Stepwise changes to a minibinder against an RlpA-like barrel protein

A leucine projects from a loop of the target, an RlpA-like protein double-psi beta-barrel domain-containing protein from Agaricomycetes, at the site addressed here by a 91-residue minibinder. All structures and outcomes described are computed predictions, untested by experiment.

Target sequence: MHLLTTLISLSFAYGMTSASLVGDATFFNPALGACGQVNGDNDLIVALSLDQFGTGSNCGRSIVANFQGASVVATVVDKCVGCASSDIDLSPAAFSQLASTDLGRIHGVSWDFI

Starting binder: MKIEFERTGTIELSGHGVTFPKPAIYLIVDGKRYPIIAERIEPVGDNIYLRASAKIGDEWLMIEIEVPKDASAEEIYELLKKEVREVLEAR

Initially, binder Glu39, Trp60 and Met62 surround that leucine, Leu32, while binder Glu42, Val44 and Tyr49 meet target Val81. Salt bridges link binder Arg40 to target Asp78 and Asp89, binder Arg51 to target Asp78, and binder Glu64 to target Lys79. Each step alters the best binder so far, called the parent, and is compared with it.

In the p.Glu42Trp + p.Trp60Val variant of step 1, predicted binding is weaker than in the parent. Binder Glu42, on strand 4, hydrogen-bonds to the target backbone at Val81 and Gly82, and binder Trp60, on strand 6, covers target Leu32 and Val38. The variant cannot be placed reliably. Losing either the carboxylate or the broad ring could be responsible.

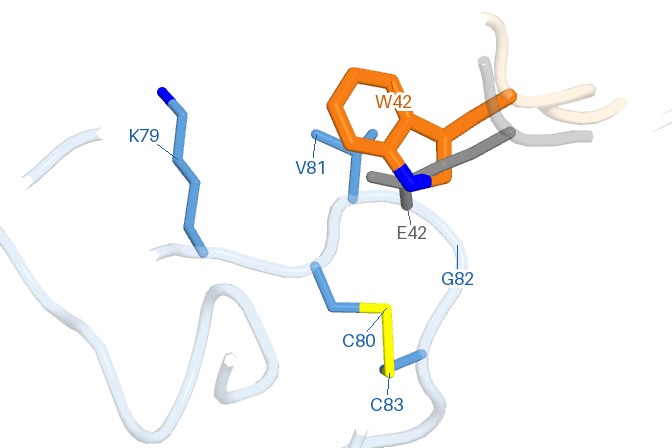
Close-up of p.Glu42Trp, with the old side chain gray, the new one orange and target residues, including Cys80, Val81 and Gly82, blue. Only one of the repeated predictions is pictured each time, with dashes for its possible hydrogen bonds; the text follows the consensus of the predictions, so the two can differ.

Step 2 evaluates p.Ser14Glu, which neither helps nor hurts modelled binding appreciably. Neither side chain at this strand 1 position keeps contact with the target, and the parent is retained.

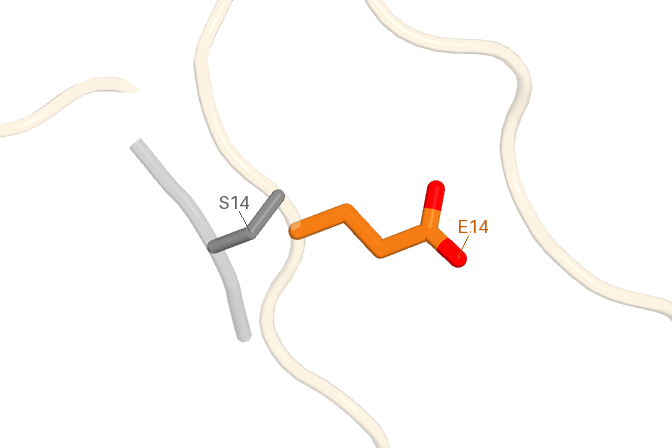
Close-up of p.Ser14Glu, with no target residue near enough to draw.

Bearing p.Arg40Val in step 3, the binder is predicted to bind far less strongly. The parent's arginine, on strand 4, lies against target Phe28, pairs with Asp78 and Asp89, and hydrogen-bonds to the Lys79 backbone. Valine has neither the reach nor the charge for this, which probably explains why no dependable binding mode emerges.

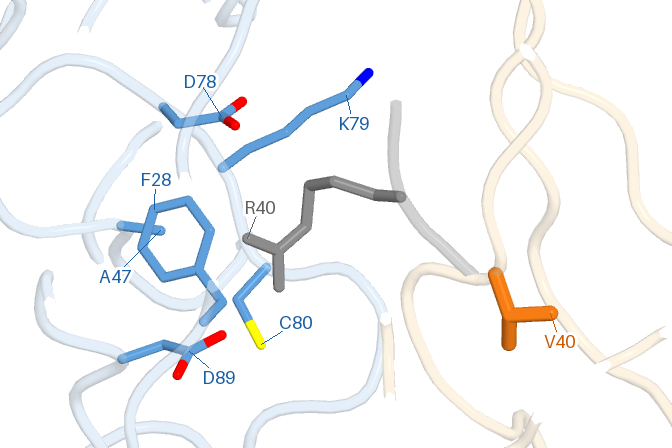
The p.Arg40Val variant laid onto the parent's pose, near target Phe28, Asp78, Lys79 and Asp89.

In step 4, the p.Glu39Ser + p.Ser53Val variant has a far stronger computed hold on the target and becomes the parent. Binder Glu39, on strand 4, touches target Leu32 and hydrogen-bonds to its backbone, whereas serine only grazes target Asn29, Ala31 and Leu32. On strand 5, binder Val53 rests against the leucine that Ser53 scarcely reaches. Binder His16 also gains a hydrogen bond to target Asp89. A less polar setting for the leucine may underlie the gain, although neither change can be credited alone.

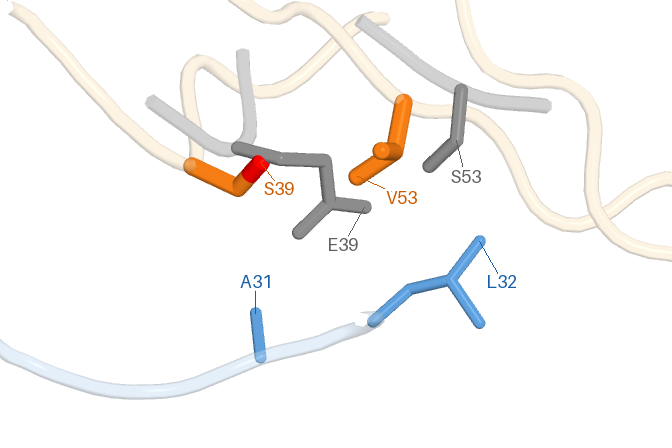
Close-up of p.Glu39Ser + p.Ser53Val beside target Ala31 and Leu32.

Step 5 tests p.His16Ser + p.Arg40Tyr, which greatly hurts predicted binding. The parent's His16 reaches from a loop to target Thr26 and Asp89, and its Arg40 still engages target Phe28, Asp78 and Asp89. The variant's placement is uncertain, plausibly because both changes remove partners of the same aspartate.

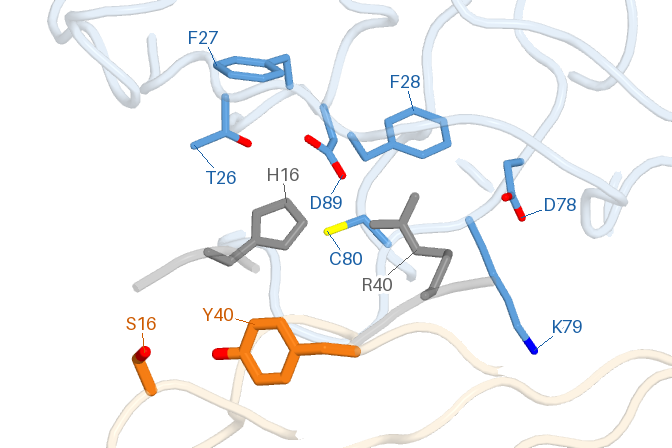
The p.His16Ser + p.Arg40Tyr variant laid onto the parent's pose, near target Thr26, Phe28, Asp78 and Asp89.

With p.Arg51Lys in step 6, the binder is expected to bind much more weakly. Binder Arg51, on strand 5, joins the backbone of target Leu32 to the carboxylate of Asp78. Lysine keeps the charge but yields no trustworthy complex, suggesting that the longer reach and forked hydrogen-bonding group of arginine matter.

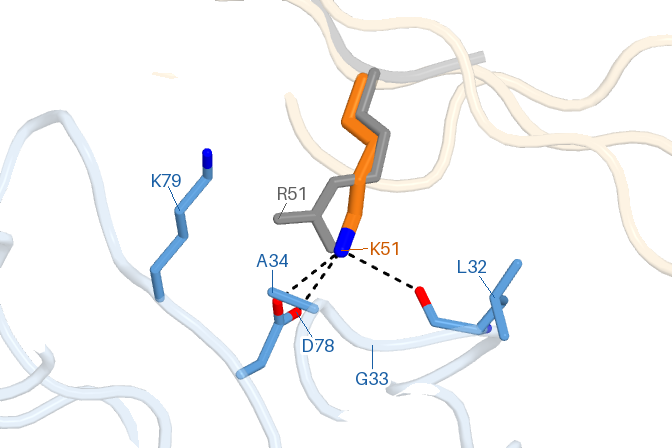
Close-up of p.Arg51Lys beside target Leu32, Gly33 and Asp78.

In the p.Tyr49Ile + p.Arg51Lys variant of step 7, modelled binding is far weaker than in the parent. Besides the arginine, strand 5 loses the ring that leans on target Val81, and the binder's position is unresolved. Lysine alone already causes a large loss, so the effect of isoleucine cannot be judged.

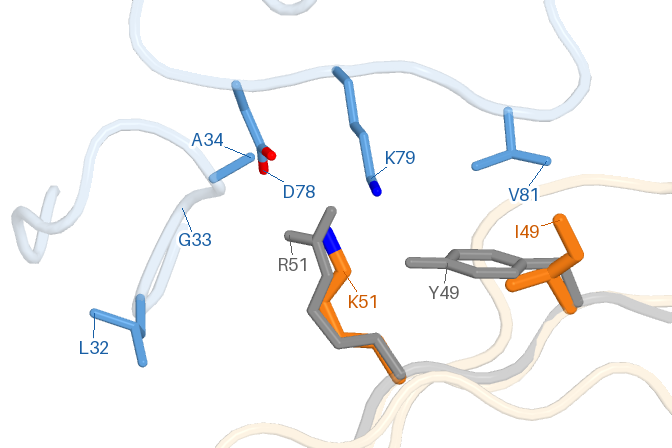
The p.Tyr49Ile + p.Arg51Lys variant laid onto the parent's pose, near target Leu32, Asp78 and Val81.

Step 8 examines p.Arg40Glu + p.Glu64Asp, which severely impairs computed binding. The first change reverses the charge facing target Asp78 and Asp89, and the second shortens the strand 6 partner of target Lys79. Repulsion and lost reach are both plausible, but there is no reliable structure to show either.

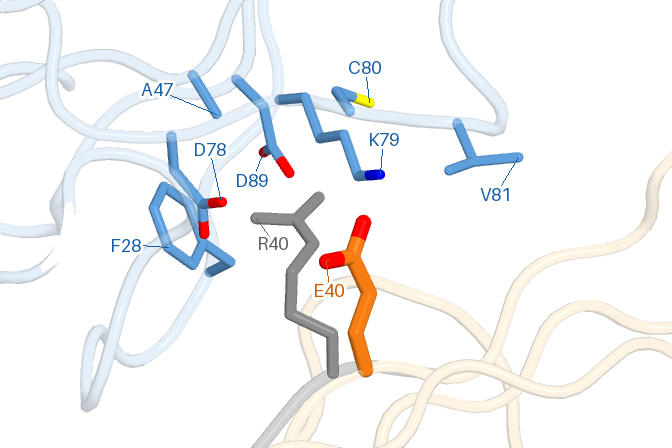
Close-up of p.Arg40Glu beside target Phe28, Asp78 and Asp89.

Carrying p.His16Asn in step 9, the binder is predicted to bind less strongly. Histidine contacts target Thr26 and hydrogen-bonds to Asp89, whereas asparagine makes no lasting contact. The smaller amide may not span the gap from the binder's loop.

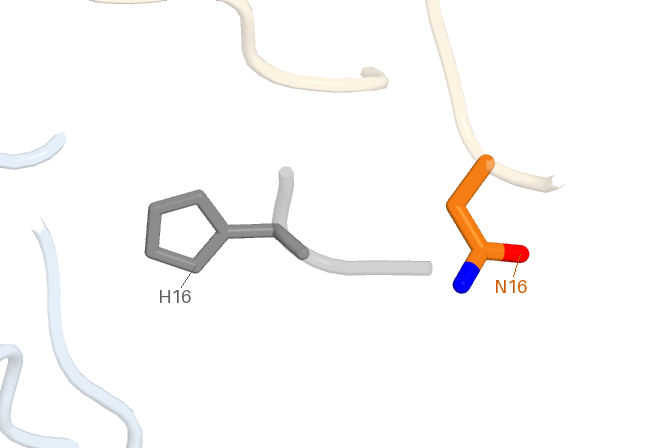
Close-up of p.His16Asn, with the parent laid onto the new pose and no target residue near enough to draw.

In step 10, the p.Arg51Tyr + p.Glu64Trp variant has a far weaker predicted association with the target. Bulky aromatics replace the charged partners of target Asp78 and Lys79, and no convincing arrangement is found. Lost salt bridges and crowding could each contribute.

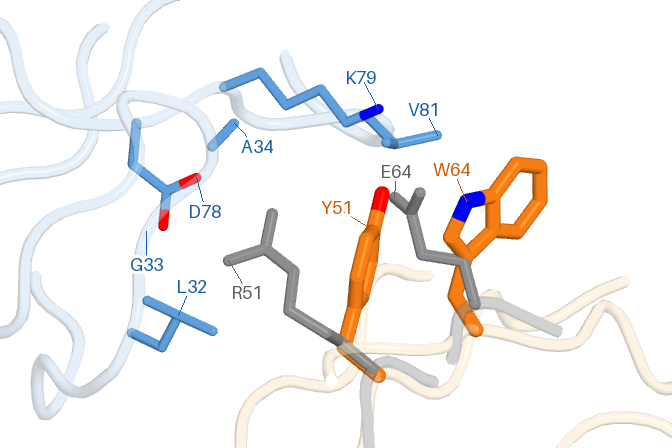
The p.Arg51Tyr + p.Glu64Trp variant laid onto the parent's pose, near target Leu32, Asp78 and Lys79.

Step 11 evaluates p.Arg51Tyr alone, which sharply reduces modelled binding. Even with binder Glu64 intact, the complex is poorly defined. A neutral, rigid ring apparently cannot reproduce arginine's links to target Asp78 and the Leu32 backbone.

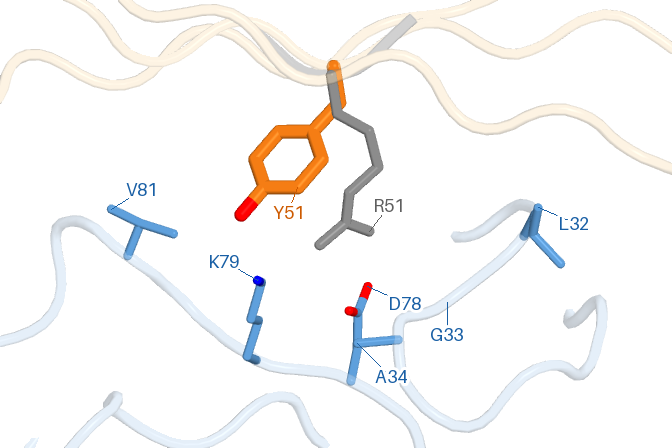
The p.Arg51Tyr variant laid onto the parent's pose, near target Leu32, Gly33 and Asp78.

Bearing p.Lys22Phe + p.Lys32Val in step 12, the binder is expected to bind more strongly, and both changes are carried forward. These binder positions, on strands 2 and 3, have no persistent contact with the target before or after, so the contacts do not explain the gain.

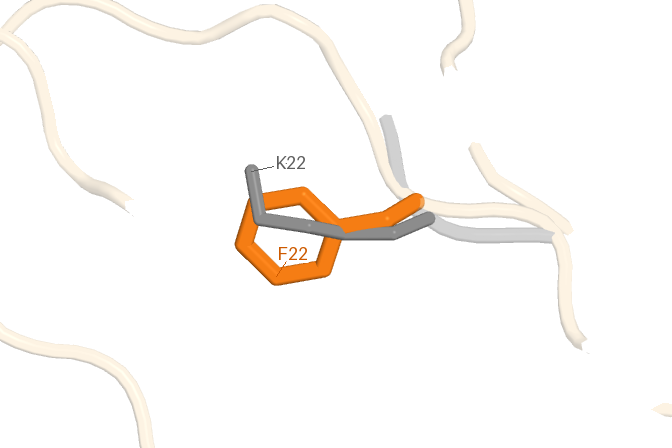
Close-up of p.Lys22Phe, with no target residue near enough to draw.

In the p.His16Tyr + p.Val44His variant of step 13, computed binding is weaker than in the parent. Tyrosine preserves the packing and hydrogen bond with target Asp89, and the new histidine on strand 4 still touches target Val81. Binder Met62 even adds contact with target Gly33, leaving the loss without an evident cause.

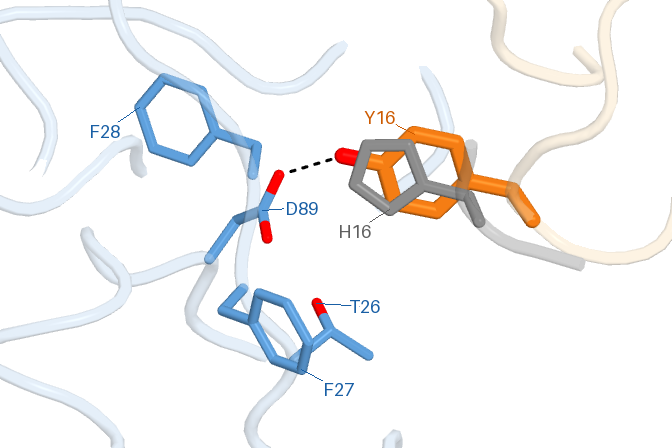
Close-up of p.His16Tyr beside target Thr26, Phe28 and Asp89.

Step 14 tests p.Ser39Ala, which helps predicted binding and gives the new parent. Like serine, alanine only brushes target Asn29, Ala31 and Leu32. The contacts show no difference, but shedding a hydroxyl may suit the largely nonpolar surroundings.

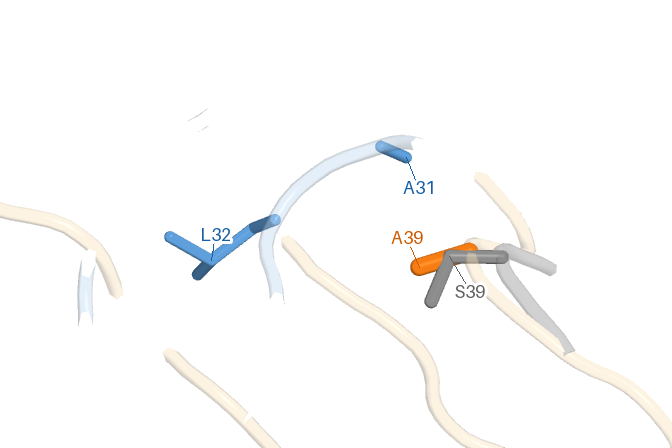
Close-up of p.Ser39Ala beside target Ala31 and Leu32.

With p.Thr8Val + p.Ala90Ser in step 15, the binder's modelled affinity is about unchanged, and the parent stays. The positions lie on strand 1 and the helix, where neither old nor new residues consistently engage the target.

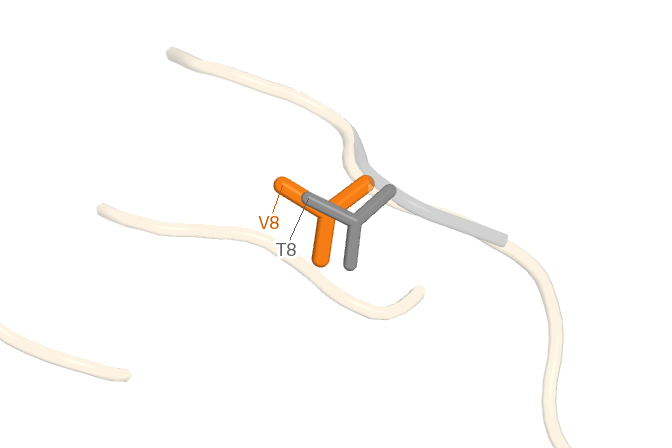
Close-up of p.Thr8Val, with no target residue near enough to draw.

In step 16, the p.Val53Tyr + p.Met62His variant has a far weaker predicted hold on the target. Both positions, on strands 5 and 6, still contact target Leu32, but binder Arg51 loses its hydrogen bond to that residue's backbone. The more polar, rigid rings may shift the fit enough to disturb this neighboring interaction.

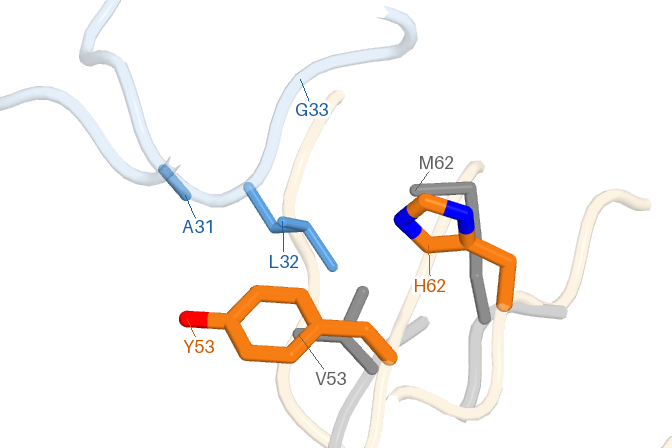
Close-up of p.Val53Tyr + p.Met62His beside target Ala31, Leu32 and Gly33.

Step 17 examines p.Ala39Trp + p.Arg51Ile, which badly hurts computed binding. A large ring replaces the methyl group skimming the target's Leu32 loop, while isoleucine offers no polar group for that loop's backbone or for target Asp78. The binder finds no well-supported position. Losing arginine may suffice, so tryptophan's share is unknown.

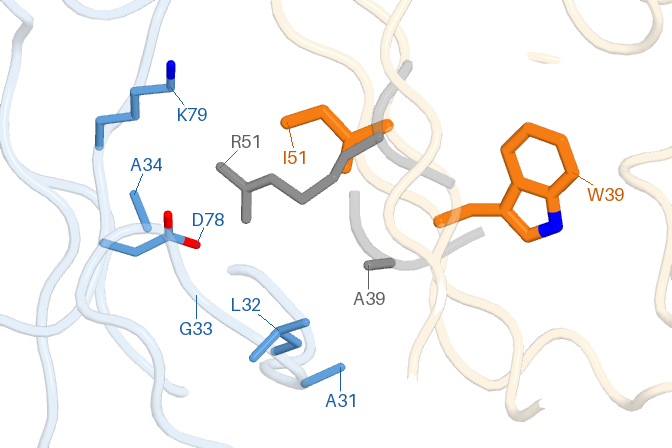
Close-up of p.Ala39Trp + p.Arg51Ile beside target Ala31, Leu32 and Asp78.

Carrying p.Arg51Met + p.Glu64Gln in step 18, the binder is predicted to bind far less strongly. The replacements are broadly similar in shape to the parent's residues but cannot form salt bridges with target Asp78 and Lys79. No credible complex results, suggesting that shape alone is insufficient here.

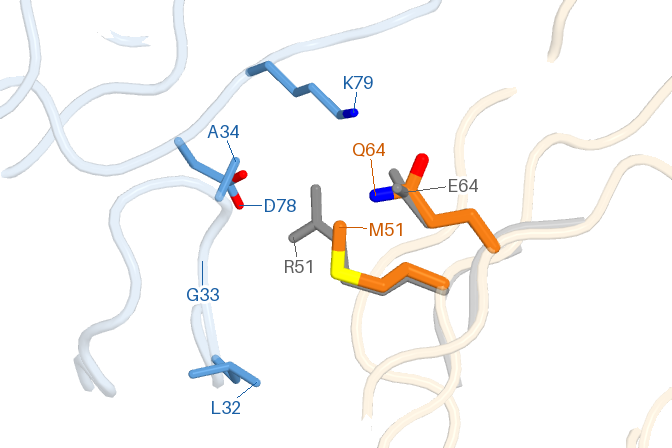
The p.Arg51Met + p.Glu64Gln variant laid onto the parent's pose, near target Leu32, Asp78 and Lys79.

The best design overall comes from step 14 and is predicted to bind far more strongly than the starting binder, from which it differs by p.Lys22Phe + p.Lys32Val + p.Glu39Ala + p.Ser53Val.

Final binder: MKIEFERTGTIELSGHGVTFPFPAIYLIVDGVRYPIIAARIEPVGDNIYLRAVAKIGDEWLMIEIEVPKDASAEEIYELLKKEVREVLEAR

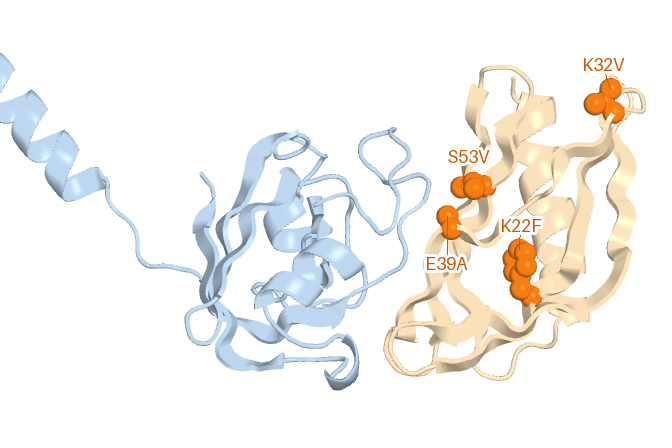
The whole final complex, with the target pale blue, the binder pale orange and side chains that differ from the start as orange spheres.

The predictions favor arginine at binder positions 40 and 51. In the final complex, the former rests on target Phe28 and pairs with Asp89, while the latter links target Asp78 to the Leu32 backbone. Every variant lacking either arginine fares far worse, even with lysine at position 51. At binder position 16, histidine is preferred to asparagine as a further partner for target Asp89.

Around target Leu32, the favored binder surface is nonpolar, with Val53, Trp60 and Met62 beside a small Ala39. Binder Glu42 hydrogen-bonds to the target backbone at Val81 and Gly82, binder Tyr49 covers target Val81, and binder Glu64 pairs with target Lys79. Keeping these residues is consistent with the predictions, although positions 42, 49, 53, 60, 62 and 64 are never changed alone. The computed outcomes chiefly argue against replacing either arginine and, less directly, against adding bulky or polar side chains around the target's leucine.